The target was a cyclic nucleotide-binding domain-containing protein from Chryseobacterium, and the sequence used may be just one domain of it.

Target sequence: MIFNEELLLSLGAEMQTYKANEVIFTEGGQPNYFYQIIHGSVKLNNYQEDGREFIHSVPFKGHCFGETFLFSEVPYPINAIALEDSDILRLPKLKFLAF

The binder was a nanobody, with the binding loops CDR1, CDR2 and CDR3.

Starting sequence: QVQLVESGGGLVQAGGSLRLSCAASGRTSSILAMGWFRQAQGKEREFVATINLNTGRTYYTNSVKGRFTISRDDATNTVYLQMNSLKPEDTAIYYCAAVGFDPGGGGYYYNYKYYWGQGTQVTVSS

Predicted starting complex, target first:
């Protein structure tokens, strides 16, 4: 589902710019934001102890990610990494949950 | 889609130990992580421990670090919570939880969903 960008901004979302390969969040980190991709793409993955990668999905323009983990205080089970230069709206946890 | 069944709860004296088990069944290949939450009477459910089924990494809430250990049996999709040095404040209903992909989502979501067990009571007497 694409949320209206103006709506997200009115709720307090901020545009963030990520360069290719920049980490957005990591496995084990605290969930703090809802994310919606405005431009670009993100891989959701894990790395094994030996460095092997498993990519679960590749959200792109219009896709949201990260929101599922906000409801339970569970550490992120995956990494989010920009695959290309990306513009992503992020909305703080408390504002998203109040919405 | 995914069913979780907990076992191993009971009554134990402070300082004692219990081992909880959670067996997952159904569409288990979609599960990313499994873990434990607990809810004491009159309180909100709180995170206890998780294990990432892809990486094997474990995570704990601060109050249980060093006392609780989560582990898994890869062959059976079963996770365990070894609870040592139990305290009265550990008294709660312990719920197994799993997070995985939900393939029923359409459009622009990547659908992760939590699955919950029925809970098992752990009571720690002083």
């Amino acid at each position: 589902m694409i949320f209206n960008e103006e709506l997200l901004l009115s709720l307090g979302a901020e545009m963030q710019t990520y360069k290719a390969n920049e980490v957005i969040f990591t496995e084990g980190g605290q969930p703090n934001y809802f994310y919606q991709i405005i431009h670009g793409s993100v891989k959701l993955n894990n790395y094994q102890e030996d460095g092997r990668e498993f990519i679960h999905s590749v959200p792109f323009k219009g896709h949201c990610f990260g929101e599922t983990f906000l409801f339970s205080e569970v550490p992120y089970p995956i990494n989010a990494i920009a695959l290309e230069d990306s513009d992503i709206l992020r909305l703080p946890k408390l504002k998203f949950l109040a919405f | 889609q995914v069913q979780l069944v907990e076992s191993g709860g009971g009554l134990v004296q402070a300082g004692g130990s219990l081992r909880l088990s959670c067996a997952a069944s159904g569409r288990t290949s979609s599960i990313l992580a499994m873990g434990w939450f607990r809810q004491a009477q009159g309180k909100e459910r709180e995170f206890v421990a998780t294990i990432n089924l892809n990486t094997g990494r474990t995570y704990y809430t601060n109050s249980v670090k060093g006392r609780f250990t989560i582990s898994r049996d890869d062959a059976t999709n079963t996770v365990y919570l070894q609870m040592n040095s139990l305290k009265p404040e550990d008294t709660a209903i312990y719920y197994c939880a799993a997070v995985g992909f939900d393939p029923g989502g359409g459009g622009y979501y990547y659908n992760y969903k939590y699955y919950w067990g029925q809970g098992t009571q752990v009571t720690v007497s002083s």

The site spanned strands bearing the target's Leu44, Asn46, Phe54, His56 and Ser57, a helical piece with Thr68 and Phe69, and loops around Glu27, Val58 and Pro75 to Ile78. Numbering runs sequentially along each chain and follows no antibody scheme.

All structures and effects on binding were computed, and none was measured. Each design was made from the best one so far, called the reference, and compared with it.

## Design 1: positions 59 and 101

The first design had tryptophan in place of Tyr59 in CDR2 and arginine in place of Phe101 in CDR3. The starting nanobody could not be placed reliably on the target, so neither old residue had known partners. Predicted binding was essentially unchanged. The placement remained uncertain, which left little to learn about either position, and the start stayed the reference.

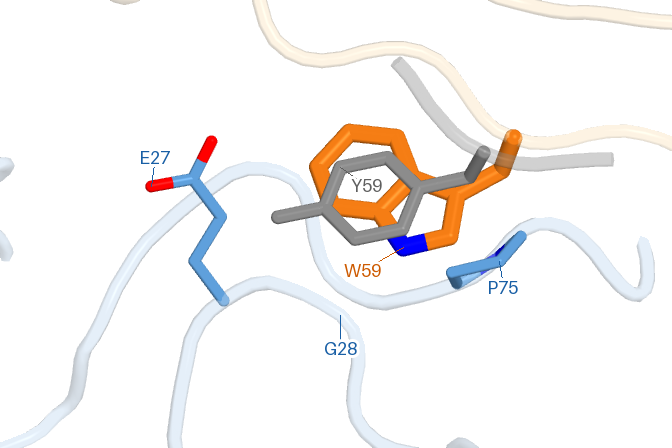
Tryptophan in place of Tyr59 near the target's Glu27, Gly28 and Pro75, with the old side chain gray, the new one orange and target residues blue. Here and below, any dashes link polar atoms that lie close in one sampled model; the discussion ignores those that don't recur across predictions.

## Design 2: positions 54 and 110

Histidine went in place of Asn54 in CDR2 and glutamine in place of Tyr110 in CDR3, again with no dependable contacts beforehand. The pair ranked better and became the reference.

A defined complex now emerged. His54 lay against the target's Phe54 and His56, and its backbone hydrogen-bonded to Gln48. Gln110 bonded to the target's Cys64 backbone and touched Phe65. Either swap, or both, may have settled the pose.

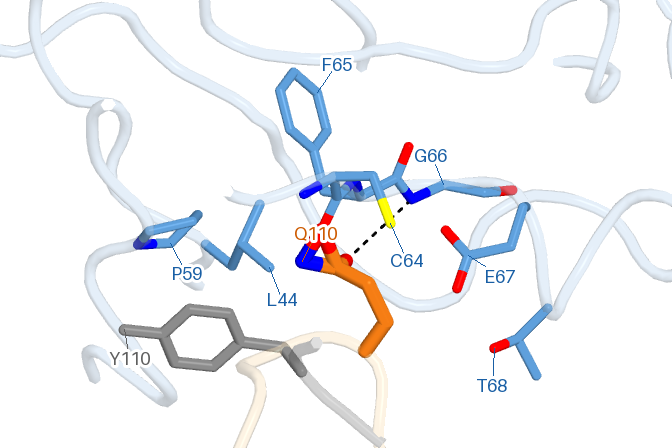
Glutamine in place of Tyr110, with the target's Cys64, Phe65 and neighbors.

## Design 3: position 112

This design had histidine in place of Tyr112, a CDR3 residue resting on the target's Thr68, Phe69 and Ile78. The swap was predicted to be harmful and was dropped. The pose became uncertain, perhaps because a polar imidazole suited this largely hydrophobic patch poorly.

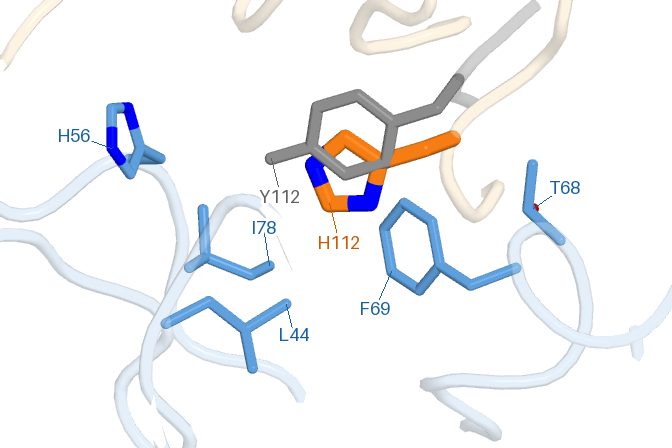
Histidine in place of Tyr112, near the target's Thr68, Phe69 and Ile78.

## Design 4: position 109

Leucine was tried in place of Tyr109 in CDR3. The tyrosine had hydrogen-bonded to the target's Val58 backbone and lain against Val58, Pro59, Phe60 and His63. The swap was predicted to be harmless, though with no gain the reference kept tyrosine.

Leucine only grazed the target's Met1. The contacts did not explain why giving up so much cost so little.

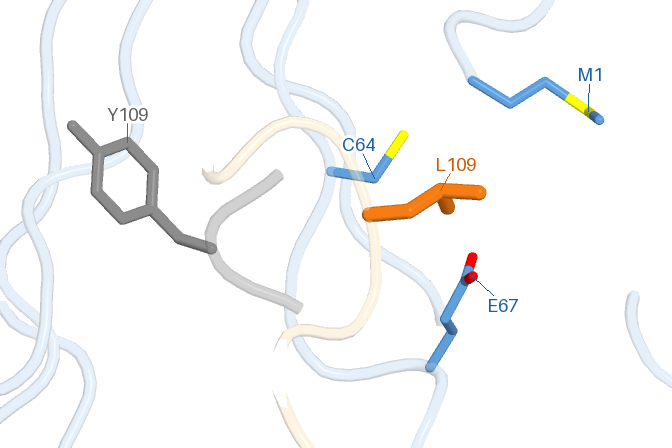
Leucine in place of Tyr109, with the old binder overlaid on the new pose and the target's Met1, Cys64 and Glu67.

## Design 5: positions 32 and 108

This design combined tyrosine in place of Leu32 in CDR1 with leucine in place of Tyr108 in CDR3. Leu32 had touched the target's Pro77 and Ile78, while Tyr108 had touched Ile2 and His63. Predicted binding was greatly reduced, and neither swap was kept.

No reliable complex remained. A ring may have crowded position 32, or position 108 may have missed its tyrosine; this design could not separate the two.

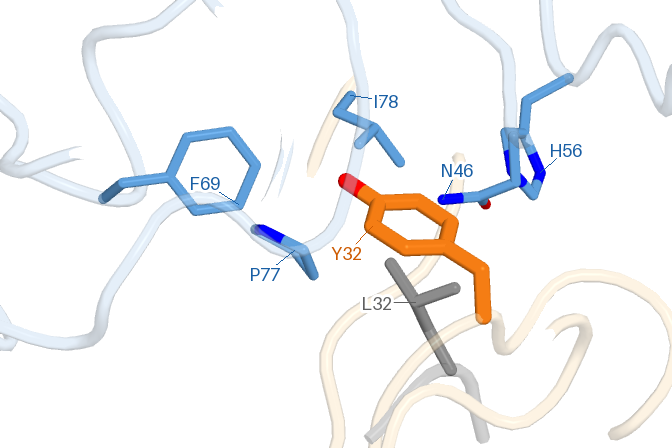
Tyrosine in place of Leu32, near the target's His56, Pro77 and Ile78.

## Design 6: position 52

Alanine went in place of Asn52, a CDR2 residue that hydrogen-bonded to the target's Glu27 and to the backbone of Pro77. The calculation disfavored it, so asparagine stayed. The nanobody lost its defined placement, plausibly because a methyl group could not replace the amide bridging those two target loops.

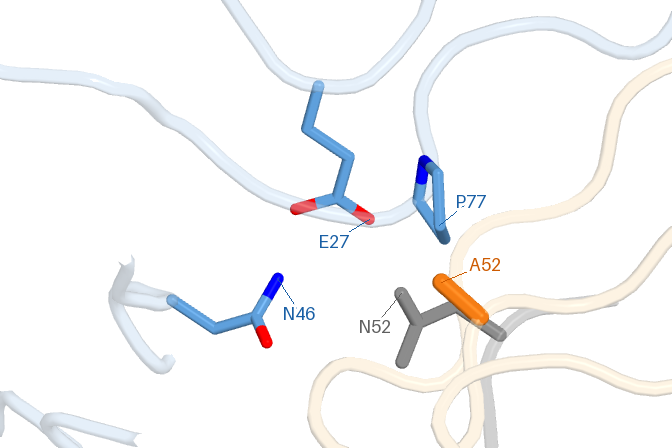
Alanine in place of Asn52, with the target's Glu27, Asn46 and Pro77.

## Design 7: position 112

Methionine was tried in place of Tyr112, over the target's Thr68, Phe69 and Ile78. The modelled interaction got stronger, and this became the reference.

Met112 kept those partners and added a hydrogen bond from its backbone to the target's Thr68. The binder's Phe101 also reached the target's His56, and its Tyr114 gained contact with Phe69. A flexible, nonpolar chain probably fitted the patch more closely than either the tyrosine or the histidine ring.

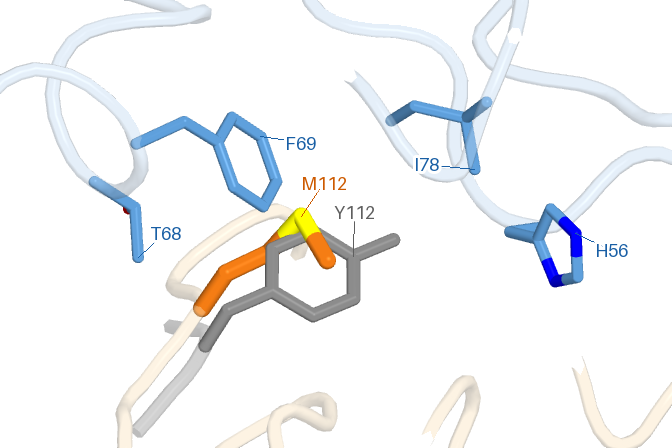
Methionine in place of Tyr112, with the target's His56, Thr68, Phe69 and Ile78.

## Design 8: position 59

This design had histidine in place of Tyr59, which hydrogen-bonded to the target's Glu27 and lay along Glu27, Gly28 and Pro75. It ranked worse and was set aside. Histidine retained only the Pro75 contact, suggesting that the smaller ring could not reach the glutamate.

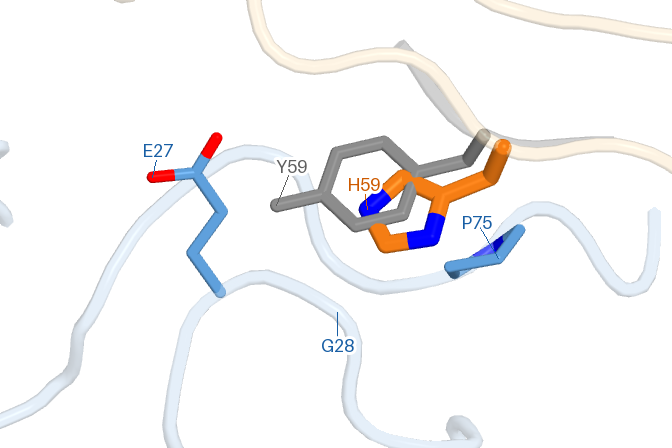
Histidine in place of Tyr59, with the target's Glu27, Gly28 and Pro75.

## Design 9: position 59

Next came asparagine in place of Tyr59, facing the same target residues. Predicted binding was sharply reduced, and tyrosine stayed. The complex could no longer be modelled with confidence. Asparagine can form hydrogen bonds, but it probably lacked both the reach to the target's Glu27 and a ring to cover Pro75.

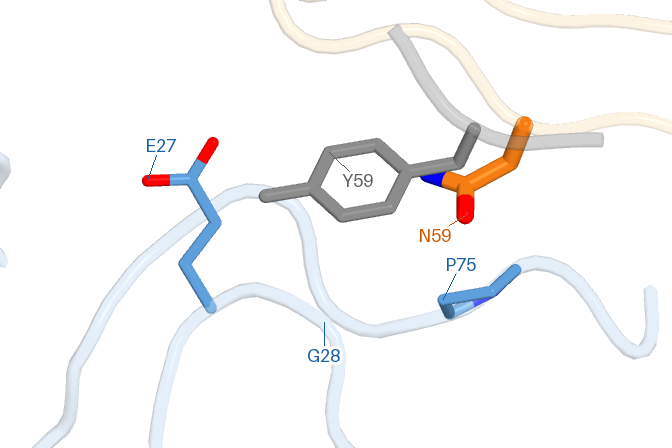
Asparagine in place of Tyr59, near the target's Glu27, Gly28 and Pro75.

## Design 10: position 114

Aspartate went in place of Tyr114, a CDR3 residue in contact with the target's Thr68 and Phe69. The swap was predicted to be very harmful and was discarded. No dependable pose survived, probably because an aromatic contact had been traded for a short, charged group that is costly to bury.

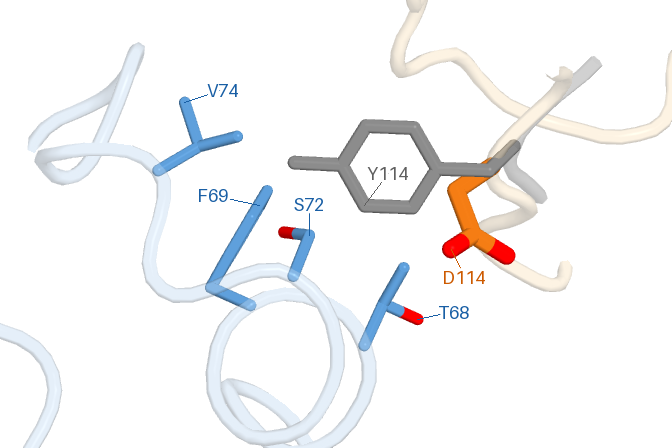
Aspartate in place of Tyr114, near the target's Thr68, Phe69 and Val74.

## Design 11: position 32

Phenylalanine alone was tried in place of Leu32, beside the target's Pro77 and Ile78. It ranked far worse, and leucine was retained. The pose again became uncertain. Since phenylalanine is also hydrophobic, size or shape was the likely problem, which would also fit the result with tyrosine in design 5.

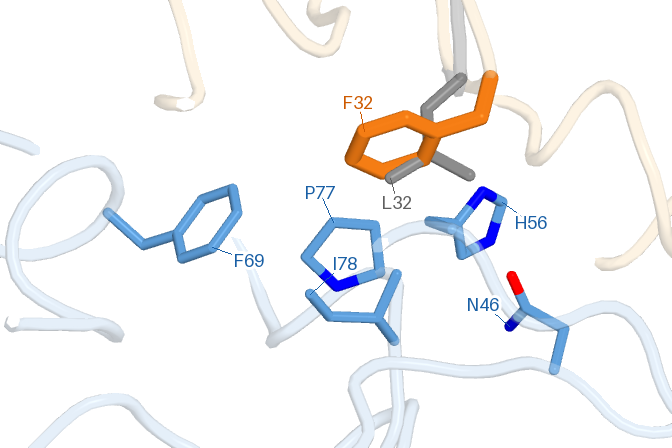
Phenylalanine in place of Leu32, near the target's His56, Pro77 and Ile78.

## Design 12: position 59

This design put arginine in place of Tyr59, the partner of the target's Glu27, Gly28 and Pro75. It was strongly disfavored by the calculation, and the reference stood.

Although arginine could in principle pair with glutamate, no trustworthy complex formed. Together with histidine and asparagine, this suggested that the spot needed tyrosine's combination of a flat ring and a well-placed hydroxyl.

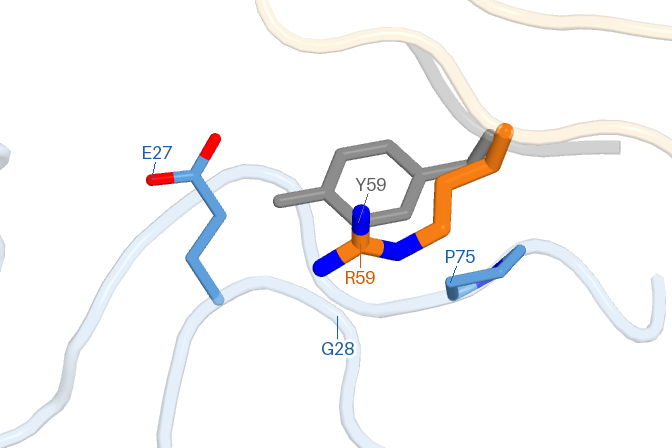
Arginine in place of Tyr59, near the target's Glu27, Gly28 and Pro75.

## Design 13: position 55

Serine went in place of Thr55 in CDR2. The threonine had hydrogen-bonded to the target's Glu27 and touched Asn46. The swap was predicted to be helpful and was carried forward.

Serine kept the bond to Glu27 but left Asn46. The binder's His54 now touched Asn46 and gave up its backbone bond to the target's Gln48, while the binder's Asn52 settled against Glu27. Removing a methyl group may have let CDR2 seat more comfortably.

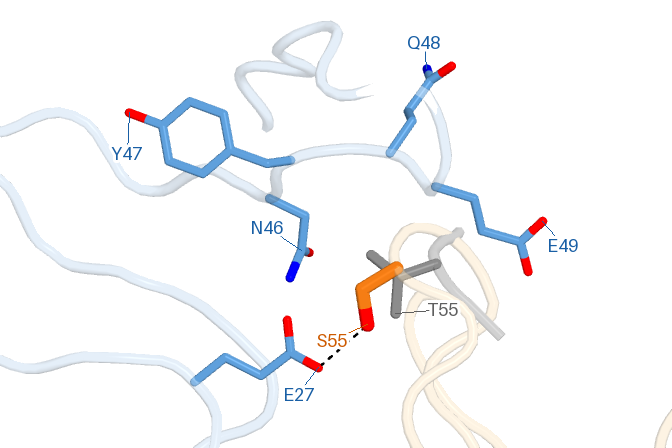
Serine in place of Thr55, with the target's Glu27, Asn46 and Gln48.

## Design 14: positions 101 and 110

Two CDR3 swaps came together: alanine in place of Phe101 and arginine in place of Gln110. Phe101 had touched the target's His56 and Ser57, and Gln110 by now bonded to Ser57 through its own backbone. Predicted binding was greatly improved, making this the reference.

Ala101 still touched His56, and Arg110 kept the backbone bond. The binder's Met112 gained the target's Leu44 and its Tyr114 gained Phe71, although its Tyr108 no longer packed against Val58. Less bulk at 101 may have let the loop settle, but neither swap could be credited alone.

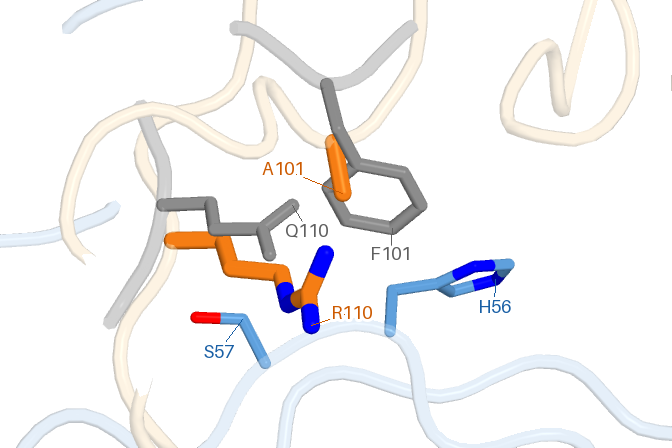
Alanine in place of Phe101 and arginine in place of Gln110, with the target's His56 and Ser57.

## Design 15: position 55

Threonine was put back in place of Ser55, which hydrogen-bonded to the target's Glu27. The modelled interaction got weaker, so serine stayed.

Threonine kept that bond and regained the target's Asn46. The binder's Asn52 and Arg57 added a hydrogen bond and a salt bridge to Glu27, respectively, while its Val99 lost the target's Pro77. These mostly added contacts did not explain the decline, but serine had now been preferred in both backgrounds.

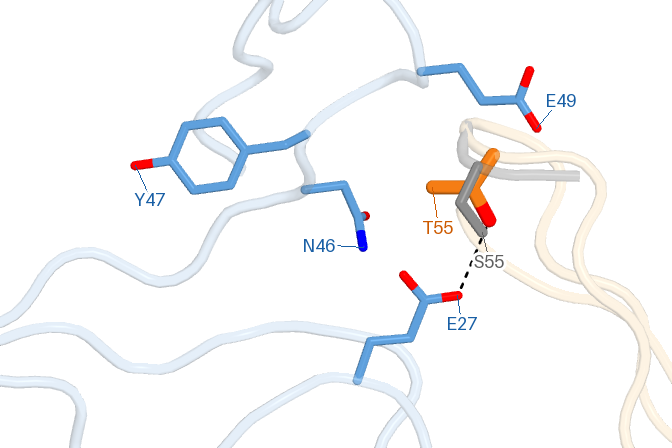
Threonine in place of Ser55, with the target's Glu27, Asn46 and Tyr47.

## Design 16: position 110

This design had threonine in place of Arg110, whose backbone bonded to the target's Ser57. Predicted binding was reduced, and arginine was kept.

Threonine only brushed the target's Cys64 and Glu67. The binder's Met112 gained the target's His56, but its Tyr108 and Tyr109 lost their hydrogen bonds to the backbones of the target's Val58 and Cys64. Glutamine and arginine had both supported the Ser57 bond, so a short, branched residue may have shifted this stretch of CDR3.

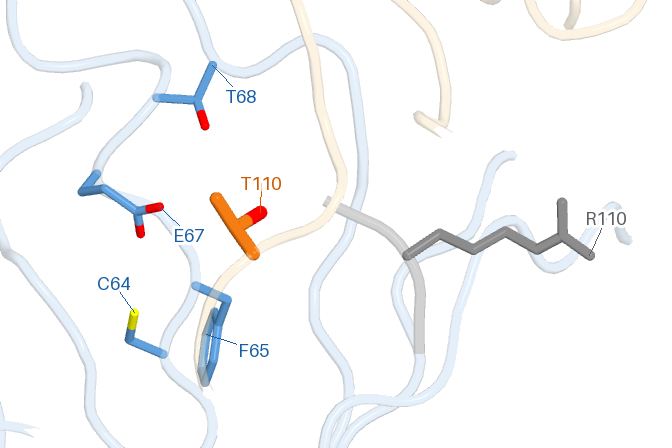
Threonine in place of Arg110, with the old binder overlaid on the new pose and the target's Cys64, Phe65 and Glu67.

## Design 17: position 112

Tyrosine returned in place of Met112, which touched the target's Leu44, Thr68, Phe69 and Ile78 and bonded to Thr68 through its backbone. The design ranked far worse and was dropped.

Tyrosine lost both Leu44 and the backbone bond. The binder's Tyr108 gained the target's His63, but the Tyr108 and Tyr109 hydrogen bonds disappeared, as did the contact of framework Phe47 with the target's Glu73. The rigid ring probably held the loop away from its closer fit.

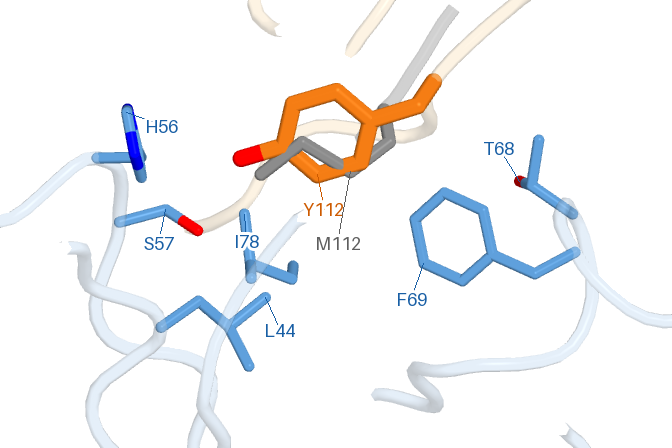
Tyrosine in place of Met112, with the target's Leu44, Thr68, Phe69 and Ile78.

## Design 18: positions 54 and 112

Aspartate in place of His54 was combined with tyrosine in place of Met112. His54 had rested on the target's Asn46, Phe54 and His56, and Met112 on the patch around Phe69. The pair was predicted to be very harmful and was not kept.

This time the placement itself became unreliable. Aspartate may have suited the aromatic surface poorly, but tyrosine alone had already caused a large predicted loss, so aspartate's share was unclear.

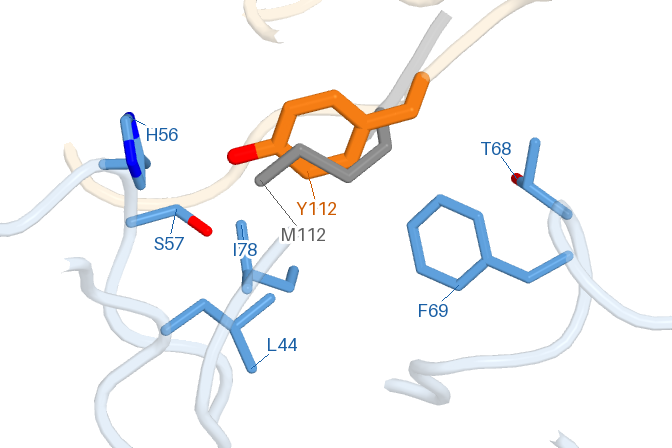
Tyrosine in place of Met112, near the target's Leu44, His56, Phe69 and Ile78.

## The overall best design

Design 14 was the best, ranking far better than the start and having a confidently predicted interface. It carried histidine in place of Asn54, serine in place of Thr55, alanine in place of Phe101, arginine in place of Tyr110 and methionine in place of Tyr112.

Final sequence: QVQLVESGGGLVQAGGSLRLSCAASGRTSSILAMGWFRQAQGKEREFVATINLHSGRTYYTNSVKGRFTISRDDATNTVYLQMNSLKPEDTAIYYCAAVGADPGGGGYYRNMKYYWGQGTQVTVSS

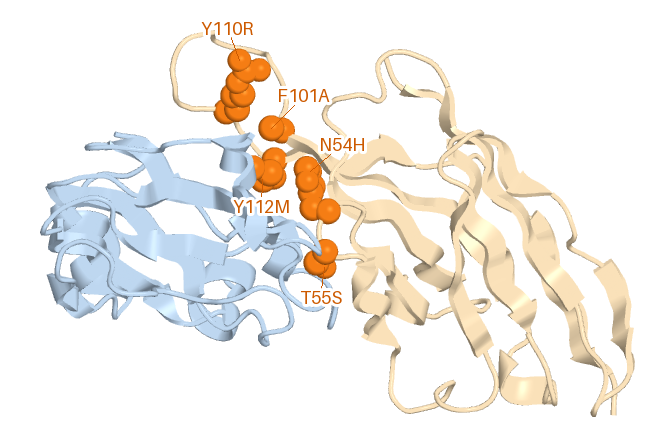
The whole final complex, with the target pale blue, the binder pale orange and the side chains that differ from the start as orange spheres.

## What the target wanted from a binder

On the target's largely hydrophobic surface of Leu44, Thr68, Phe69, Phe71 and Ile78, the predictions favored flexible methionine at binder position 112 and aromatic tyrosine at 114. Beside the target's Pro77 and Ile78, they favored a compact leucine at 32.

Around the target's Glu27, they favored neutral hydrogen-bonding groups of the right reach: asparagine at 52, serine at 55 and tyrosine at 59, whose ring also covered the target's Pro75. The binder's framework Phe37 and Phe47 touched the target's Val74 but were never varied.

Along the target's Phe54 to Val58, the favored design placed histidine at 54, a small alanine at 101 and a long, unbranched arginine at 110, although each arrived in a paired swap. The binder's backbone at 108, 110 and 112 supplied hydrogen bonds, which suggested that loop shape mattered alongside side-chain chemistry. Position 109 tolerated leucine in an earlier background.

The predictions argued against aromatic rings at 32 and 112, aspartate at 114, alanine at 52, threonine at 55 or 110, and histidine, asparagine or arginine at 59.